# A nanobody interface with a Micromonosporaceae DUF1902 domain-containing protein

Target, a DUF1902 domain-containing protein from Micromonosporaceae: MSRAYRVIVTREDDAWLADVPDLPGTQTFARNLPSLDANVREAIALTEDLPEGAEVDLAISYEYRTGDA

Starting nanobody, numbered sequentially along the chain: QVQLQESGGGLVQAGGSLRLSCAVSGSVSSISLVGWYRQAPGKQREFVASILNNGSELYRDSVKGRFTISRDNAKNTVYLQMNSLKPEDTAVYYCNAETLPRGRSSPGDEYWGQGTQVTVSS

Structure prediction before any mutation:
Amino acid sequence: MSRAYRVIVTREDDAWLADVPDLPGTQTFARNLPSLDANVREAIALTEDLPEGAEVDLAISYEYRTGDA
Amino acid sequence: QVQLQESGGGLVQAGGSLRLSCAVSGSVSSISLVGWYRQAPGKQREFVASILNNGSELYRDSVKGRFTISRDNAKNTVYLQMNSLKPEDTAVYYCNAETLPRGRSSPGDEYWGQGTQVTVSS
């Protein structure tokens, strides 16, 4: 793969939230990290109009930020 | 049941490196992620890094680029390579594992190791 998507993860109450800075407006959330990863891959695939199934091979670089301290 | 055993902690000078190991045993096929948390005296336990079954990695922003999480599936062991250590990294490091949720709205079970002390001197 030529490069990874940078994904910023924050925590709010009992949810993990994700934002994809290189794809403005691409955001999602989940109640656990495995589901968040699946939702992120789906959101990127939709935004990039990728073929069905291509999202499993996406290279993603997750960064957890303490957004509120 | 899942059992977690940490090792690799110790005393190191600032700028040094340590590699933590978390050996996972028991019902390992049900685990959806393995990760690391840490707790310094007087502070709340905080997320450090985790690795999902599909290999996706998540890092706390203050350690990204310095720490690397990895997994050896043949040994059921997860590693945390800690480079460029700072005194602020001093804490007890805990291995954490979560199982797959039982139902769509149920959280999975959490398991914790006993912790391993990491001390970074200036």
């Amino acid at each position: 793969m030529s490069r990874a998507y940078r994904v910023i993860v924050t925590r709010e109450d009992d949810a993990w939230l994700a934002d994809v800075p290189d794809l403005p407006g691409t955001q999602t959330f989940a109640r656990n990290l495995p589901s968040l990863d699946a939702n992120v891959r789906e959101a990127i695939a939709l935004t990039e109009d990728l073929p069905e199934g291509a999202e499993v091979d996406l290279a993603i670089s997750y960064e957890y930020r303490t957004g509120d301290a | 049941q899942v059992q977690l055993q940490e090792s690799g902690g110790g005393l190191v000078q600032a700028g040094g490196s340590l590699r933590l190991s978390c050996a996972v045993s028991g019902s390992v096929s049900s685990i959806s992620l393995v990760g690391w948390y840490r707790q310094a005296p007087g502070k709340q336990r905080e997320f450090v890094a985790s690795i999902l079954n599909n290999g996706s990695e998540l890092y706390r922003d203050s350690v990204k680029g310095r720490f690397t999480i990895s997994r050896d599936n043949a040994k059921n062991t997860v590693y945390l390579q800690m480079n460029s250590l700072k005194p602020e990294d001093t804490a007890v490091y805990y291995c954490n594992a979560e199982t797959l949720p039982r139902g769509r709205s149920s959280p999975g079970d959490e398991y914790w190791g006993q912790g391993t002390q990491v001390t970074v001197s200036s």

Every structure described here, and every gain, loss or lack of effect, was estimated by computation rather than measured.

## The CDR1 and CDR2 side of the interface

The first variant, Glu57Asp, shortened a binder CDR2 residue that only grazed target Tyr62. It came out behind the starting baseline in the prediction and could not be placed reliably on the target. So marginal a contact did not explain the loss.

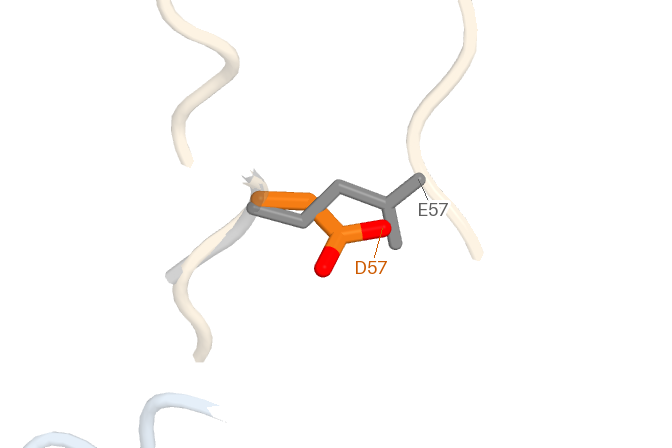
Glu57Asp laid onto the baseline pose, with the old side chain gray and the new one orange; target residues, blue in other close-ups, lie too far away to be drawn. Here and below, any dashes link polar atoms that lie close in one sampled model; the text follows the consensus of the predictions, so the two can differ.

Leu33Phe/Ser56Gly altered two binder sites. Leu33, in CDR1, had rested against the target's own Leu33 and Pro34, while Ser56, in CDR2, had hydrogen-bonded to target Asp37 and Arg41 and leaned on Tyr62. By the model, this variant was far less likely to bind, and it had no dependable pose. Added bulk and the lost hydroxyl could both have contributed.

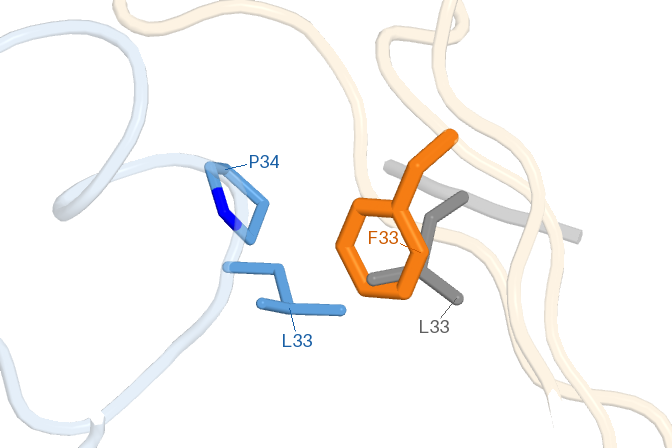
Leu33Phe beside target Leu33 and Pro34.

Asn54His replaced a CDR2 amide that hydrogen-bonded to target Asp37. The variant fell behind in the prediction, with its placement uncertain. The larger ring may have been unable to reproduce asparagine's bonding geometry.

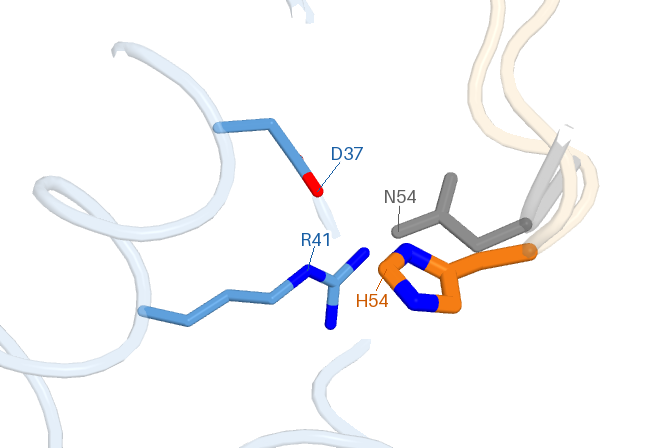
Asn54His with target Asp37 and Arg41.

## The surface between the target's helix and strands

Ser56Thr/Leu58Tyr combined a change at the serine bonded to target Asp37 and Arg41 with one at a CDR2 leucine lying against target Val9, Leu33, Tyr62, Glu63 and Tyr64. The model judged the variant more likely to bind, and it became the baseline.

Thr56 kept the bond to Arg41 and the contact with Tyr62, but now packed against Asp37. Tyr58 nestled among target Val9, Leu33, Leu36 and Tyr62 and hydrogen-bonded to the backbone of Leu33 and Asp37. In the binder's framework, Phe47 gained contacts with target Trp16 and Leu33, and Arg60 with target Tyr64. Tyrosine plausibly suited the site by covering a hydrophobic surface while offering a hydroxyl to the helix backbone, although neither change was tested alone.

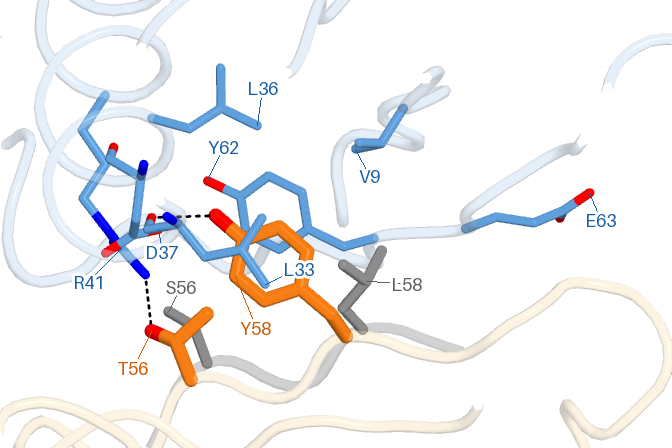
Ser56Thr/Leu58Tyr among target Val9, Leu33, Leu36, Asp37, Arg41, Tyr62 and Glu63.

Glu57Gln/Tyr58Arg neutralized the glutamate at the edge of target Tyr62 and exchanged the newly placed tyrosine. It came out far behind in the prediction, and no credible complex emerged. A positive charge among hydrophobic residues was a likely cause, though the glutamine's share could not be separated.

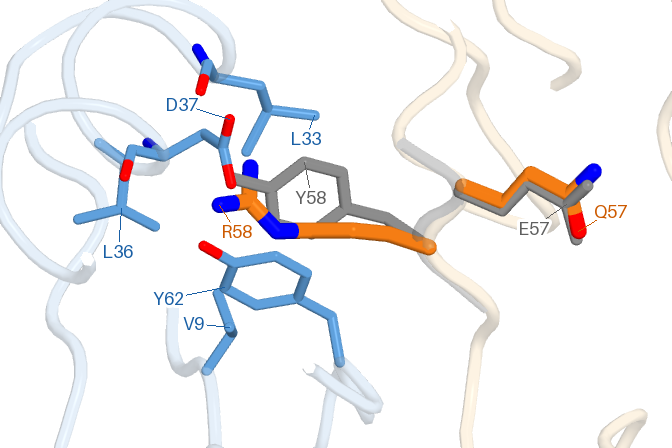
Glu57Gln/Tyr58Arg laid onto the baseline pose, with target Val9, Leu33, Leu36, Asp37 and Tyr62.

Ser32Ala removed the hydroxyl from a CDR1 residue that just brushed target Pro34. The predicted likelihood of binding was about the same, so the baseline stood. Ala32 and the binder's Leu100 both settled against Pro34, but these nonpolar contacts brought no evident advantage.

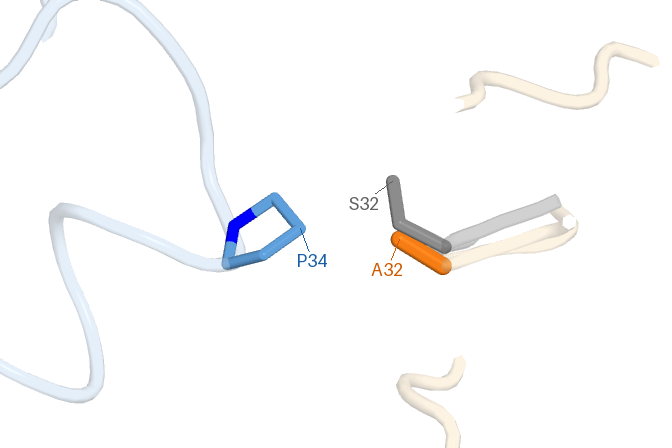
Ser32Ala beside target Pro34.

Tyr58Pro changed only the tyrosine that reached from target Val9 and Tyr62 to the helix backbone. Binding became far less likely, by the model, and no reliable pose was found. Proline lacks both the aromatic ring and the hydroxyl, and it may also have distorted the binder's strand.

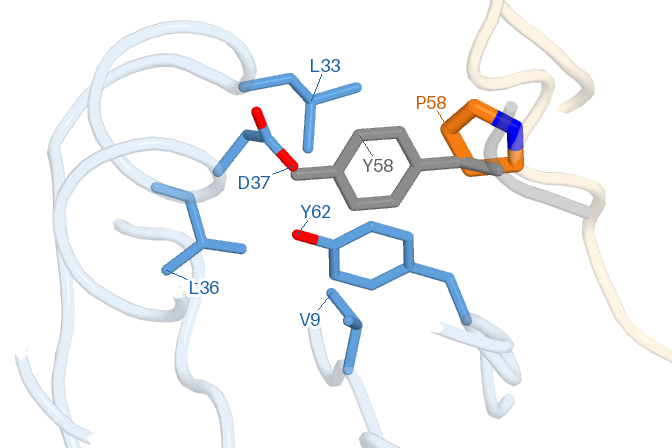
Tyr58Pro with target Val9, Leu33, Leu36, Asp37 and Tyr62.

## The strand edge and the surroundings of target Pro34

Tyr59Ile changed a CDR2 residue whose contact was a backbone-to-backbone hydrogen bond with target Tyr64. The variant came out ahead in the prediction and was carried forward.

Ile59 paired with the backbone of both Tyr62 and Tyr64. Binder Asp61 left the like-charged target Glu63 and formed a salt bridge with target Arg65, while binder Lys64 gave up its bond to the Tyr62 backbone and formed a salt bridge with Glu63. Because β-branched residues favor extended conformations, isoleucine may have helped the two strands align.

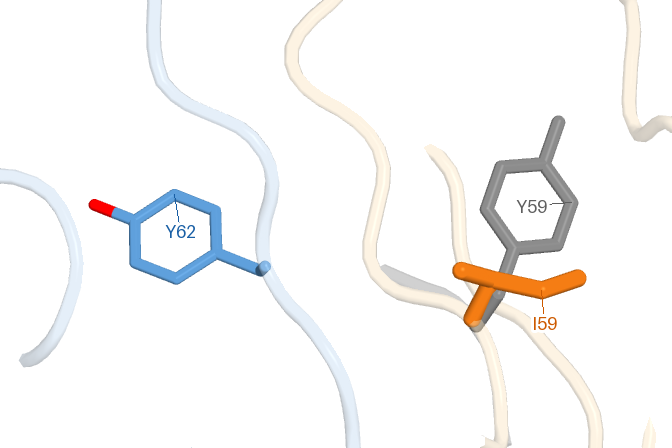
Tyr59Ile beside target Tyr62.

Ser32Ala was then tried on this baseline, where the serine still barely reached target Pro34. Again the prediction was essentially level, and serine was retained. Ala32 packed against Pro34 and binder Pro101 against target Asn32, but binder Leu52 and Thr56 lost contact with target Leu33 and Asp37, respectively, and binder Asp61 returned toward target Glu63. These shifts may have offset one another.

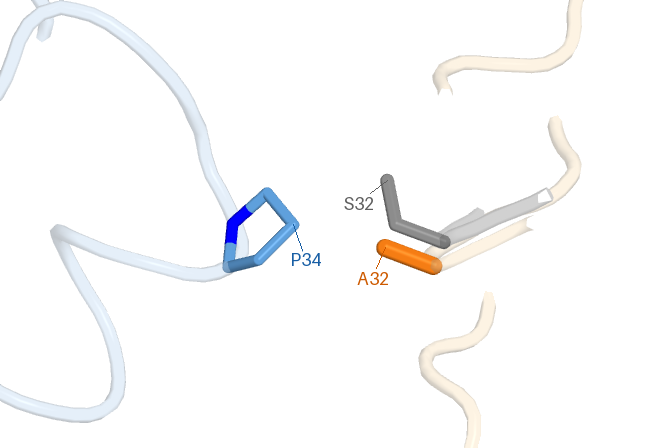
Ser32Ala in the Ile59 background, beside target Pro34.

## Residues facing the target helix

Leu52Phe enlarged a CDR2 side chain seated on target Leu33, Pro34 and Asp37. By the model, the variant was much less likely to bind, and its position on the target was unresolved. A rigid ring probably did not fit the space that leucine occupied.

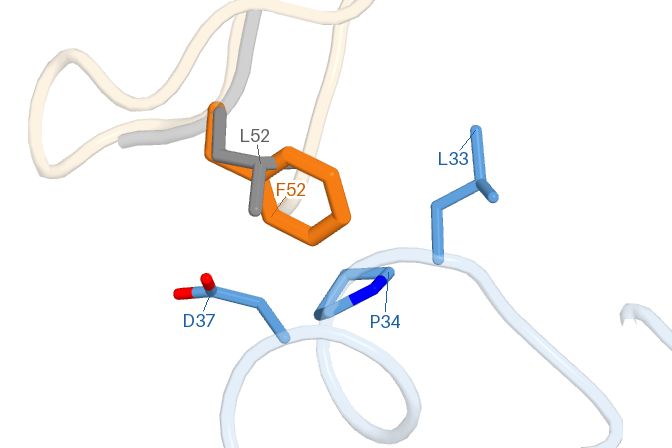
Leu52Phe laid onto the baseline pose, with target Leu33, Pro34 and Asp37.

Thr56Ile/Tyr58His replaced the threonine that bonded to target Arg41 and the tyrosine that bonded to the helix backbone. The pair came out far behind in the prediction, and the nanobody adopted a different pose. Ile56 now lay on target Tyr64, while His58 lay against target Arg11 and Trp16 and bonded to the backbone of Arg65. Losing both hydroxyls may have released CDR2 from the helix.

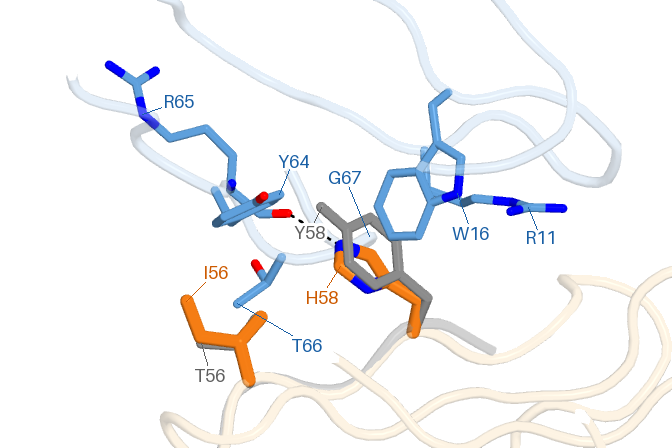
Thr56Ile/Tyr58His with the old binder laid onto the new pose, near target Arg11, Trp16, Tyr64 and Arg65.

Leu52Tyr put a different ring in place of the leucine on target Leu33, Pro34 and Asp37. This variant also trailed far behind in the prediction, without a trustworthy pose. That both aromatics fared alike suggested a limit on size or shape.

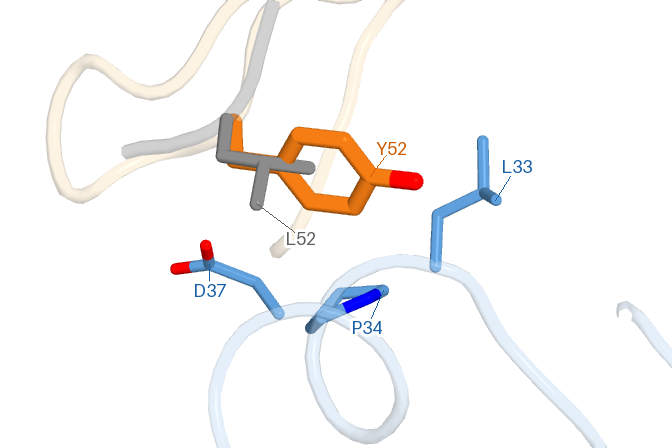
Leu52Tyr laid onto the baseline pose, with target Leu33, Pro34 and Asp37.

Leu33Phe, now on its own, enlarged the binder residue touching target Leu33 and Pro34. The model made it less likely to bind. Phenylalanine reached the same partners and no new ones, while binder Asp61 moved close to target Glu63. The extra bulk may have nudged the binder into a poorer fit.

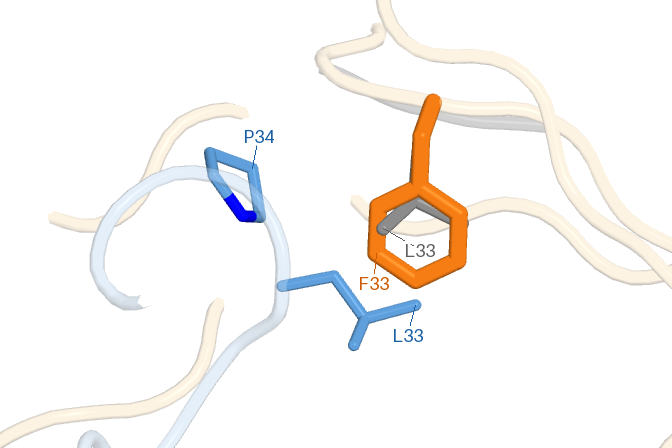
Leu33Phe as a single change, beside target Leu33 and Pro34.

Thr56His changed the binder residue that packed against target Asp37 and Tyr62 and bonded to Arg41. Predicted binding became far less likely, and the complex could not be modelled with confidence. Since serine and threonine had both been accommodated, the site appeared to prefer a small hydroxyl-bearing residue.

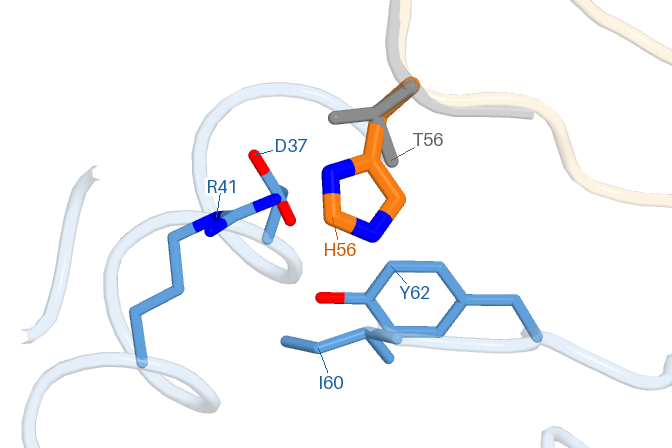
Thr56His laid onto the baseline pose, with target Asp37, Arg41, Ile60 and Tyr62.

## The margins of the interface

Glu57Ile made a hydrophobic residue of the binder glutamate that skimmed target Tyr62. It came out ahead in the prediction and became the baseline. The contacts did not account for this: Ile57 still hardly touched Tyr62, binder Asp61 again approached target Glu63, and binder Lys64 stopped packing against that glutamate. A preference for strand-forming residues would fit both this result and the loss with aspartate, a poor strand former.

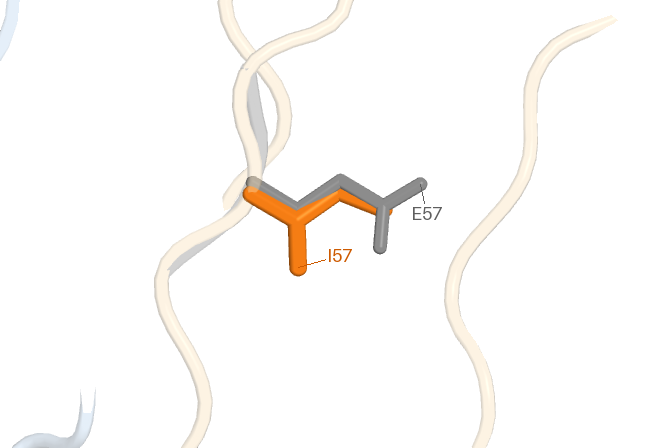
Glu57Ile, with no target residue near enough to be drawn.

Leu33Ile/Ser50Tyr changed the binder leucine then resting on target Pro34 and a CDR2 serine that scarcely met target Leu33. The variant was far less likely to bind, by the model, and its pose shifted. Both new side chains lay against target Trp16, with Ile33 also touching target Leu33. The large tyrosine may have crowded the original arrangement, but its effect was not isolated.

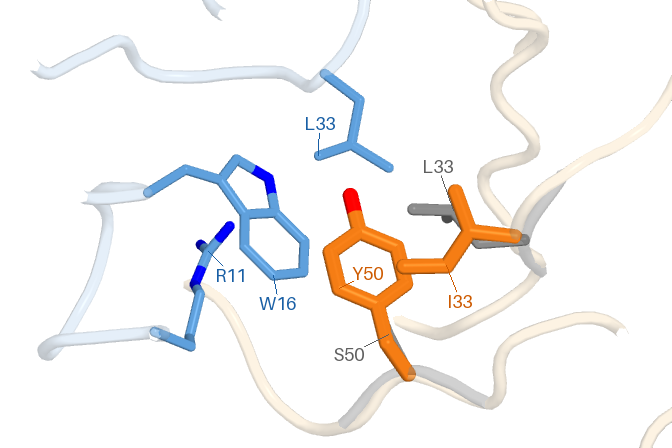
Leu33Ile/Ser50Tyr with the old binder laid onto the new pose, near target Arg11, Trp16 and Leu33.

Leu33Gly/Gly103Ile removed the binder side chain on target Pro34 and added one at a CDR3 position with no stable target contact. The prediction put this variant ahead, and both changes were kept.

Gly33 only grazed Pro34, and Ile103 still made no lasting contact. However, binder Glu98 now packed against target Asn32 and bonded to the backbone of target Leu33, and binder Ile57 paired with the backbone of target Tyr62. Removing the leucine may have let CDR3 approach the helix, consistent with the penalty for phenylalanine, or Ile103 may have reshaped the loop.

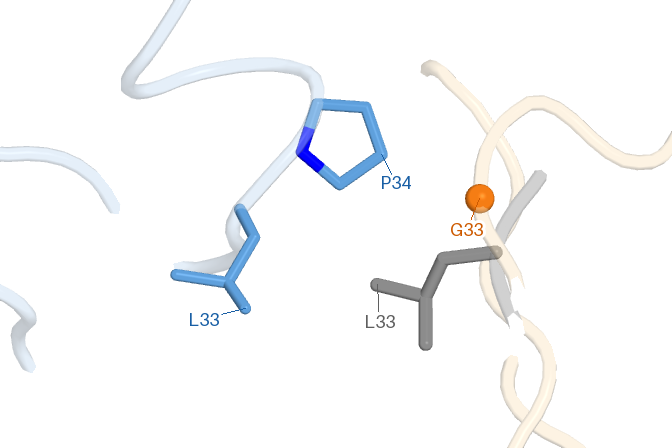
Leu33Gly beside target Leu33 and Pro34.

## The complete interface

The best design carried Leu33Gly/Ser56Thr/Glu57Ile/Leu58Tyr/Tyr59Ile/Gly103Ile. It came out far ahead of the starting nanobody in the prediction, with a confidently modelled interface.

Final sequence: QVQLQESGGGLVQAGGSLRLSCAVSGSVSSISGVGWYRQAPGKQREFVASILNNGTIYIRDSVKGRFTISRDNAKNTVYLQMNSLKPEDTAVYYCNAETLPRIRSSPGDEYWGQGTQVTVSS

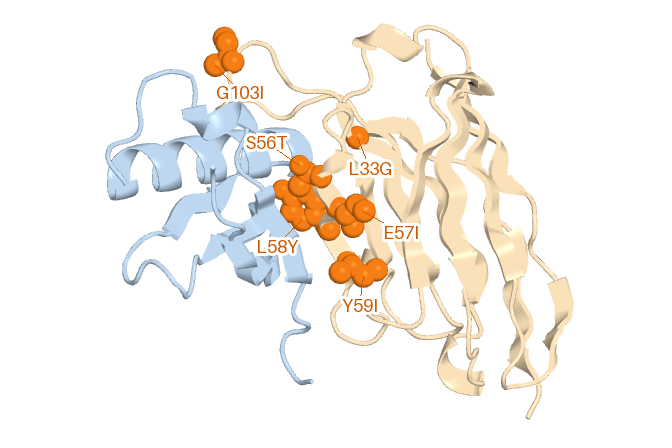
The final complex, with the target pale blue, the binder pale orange and the side chains that differ from the start shown as orange spheres.

The predictions favored a binder that gripped both the target's helix and its neighboring strand. At the center, binder Tyr58 covered target Val9, Leu33, Leu36 and Tyr62 and bonded to the helix backbone, flanked by binder Phe47 on target Trp16, Leu33 and Tyr64. Along the helix, the model preferred leucine at binder position 52, asparagine at 54 for target Asp37, and a small hydroxyl-bearing residue at 56 for target Arg41. Along the strand, it preferred isoleucine at 57 and 59, whose backbones paired with the target at Tyr62 and Tyr64, and binder Lys64 supplied a countercharge to target Glu63.

CDR3 completed the modelled interface through residues that were never varied. Binder Glu98, Thr99 and Leu100 met the target from Asn32 to Ser35, and binder Arg104 bonded to target Asn39 and formed a salt bridge with Glu42.

The predictions disfavored aromatic rings at binder positions 33 and 52, histidine at 54 or 56, aspartate at 57 and proline at 58. Tyrosine at 50, glycine or isoleucine at 56, and arginine or histidine at 58 were also suspect, though each was seen only in a paired change.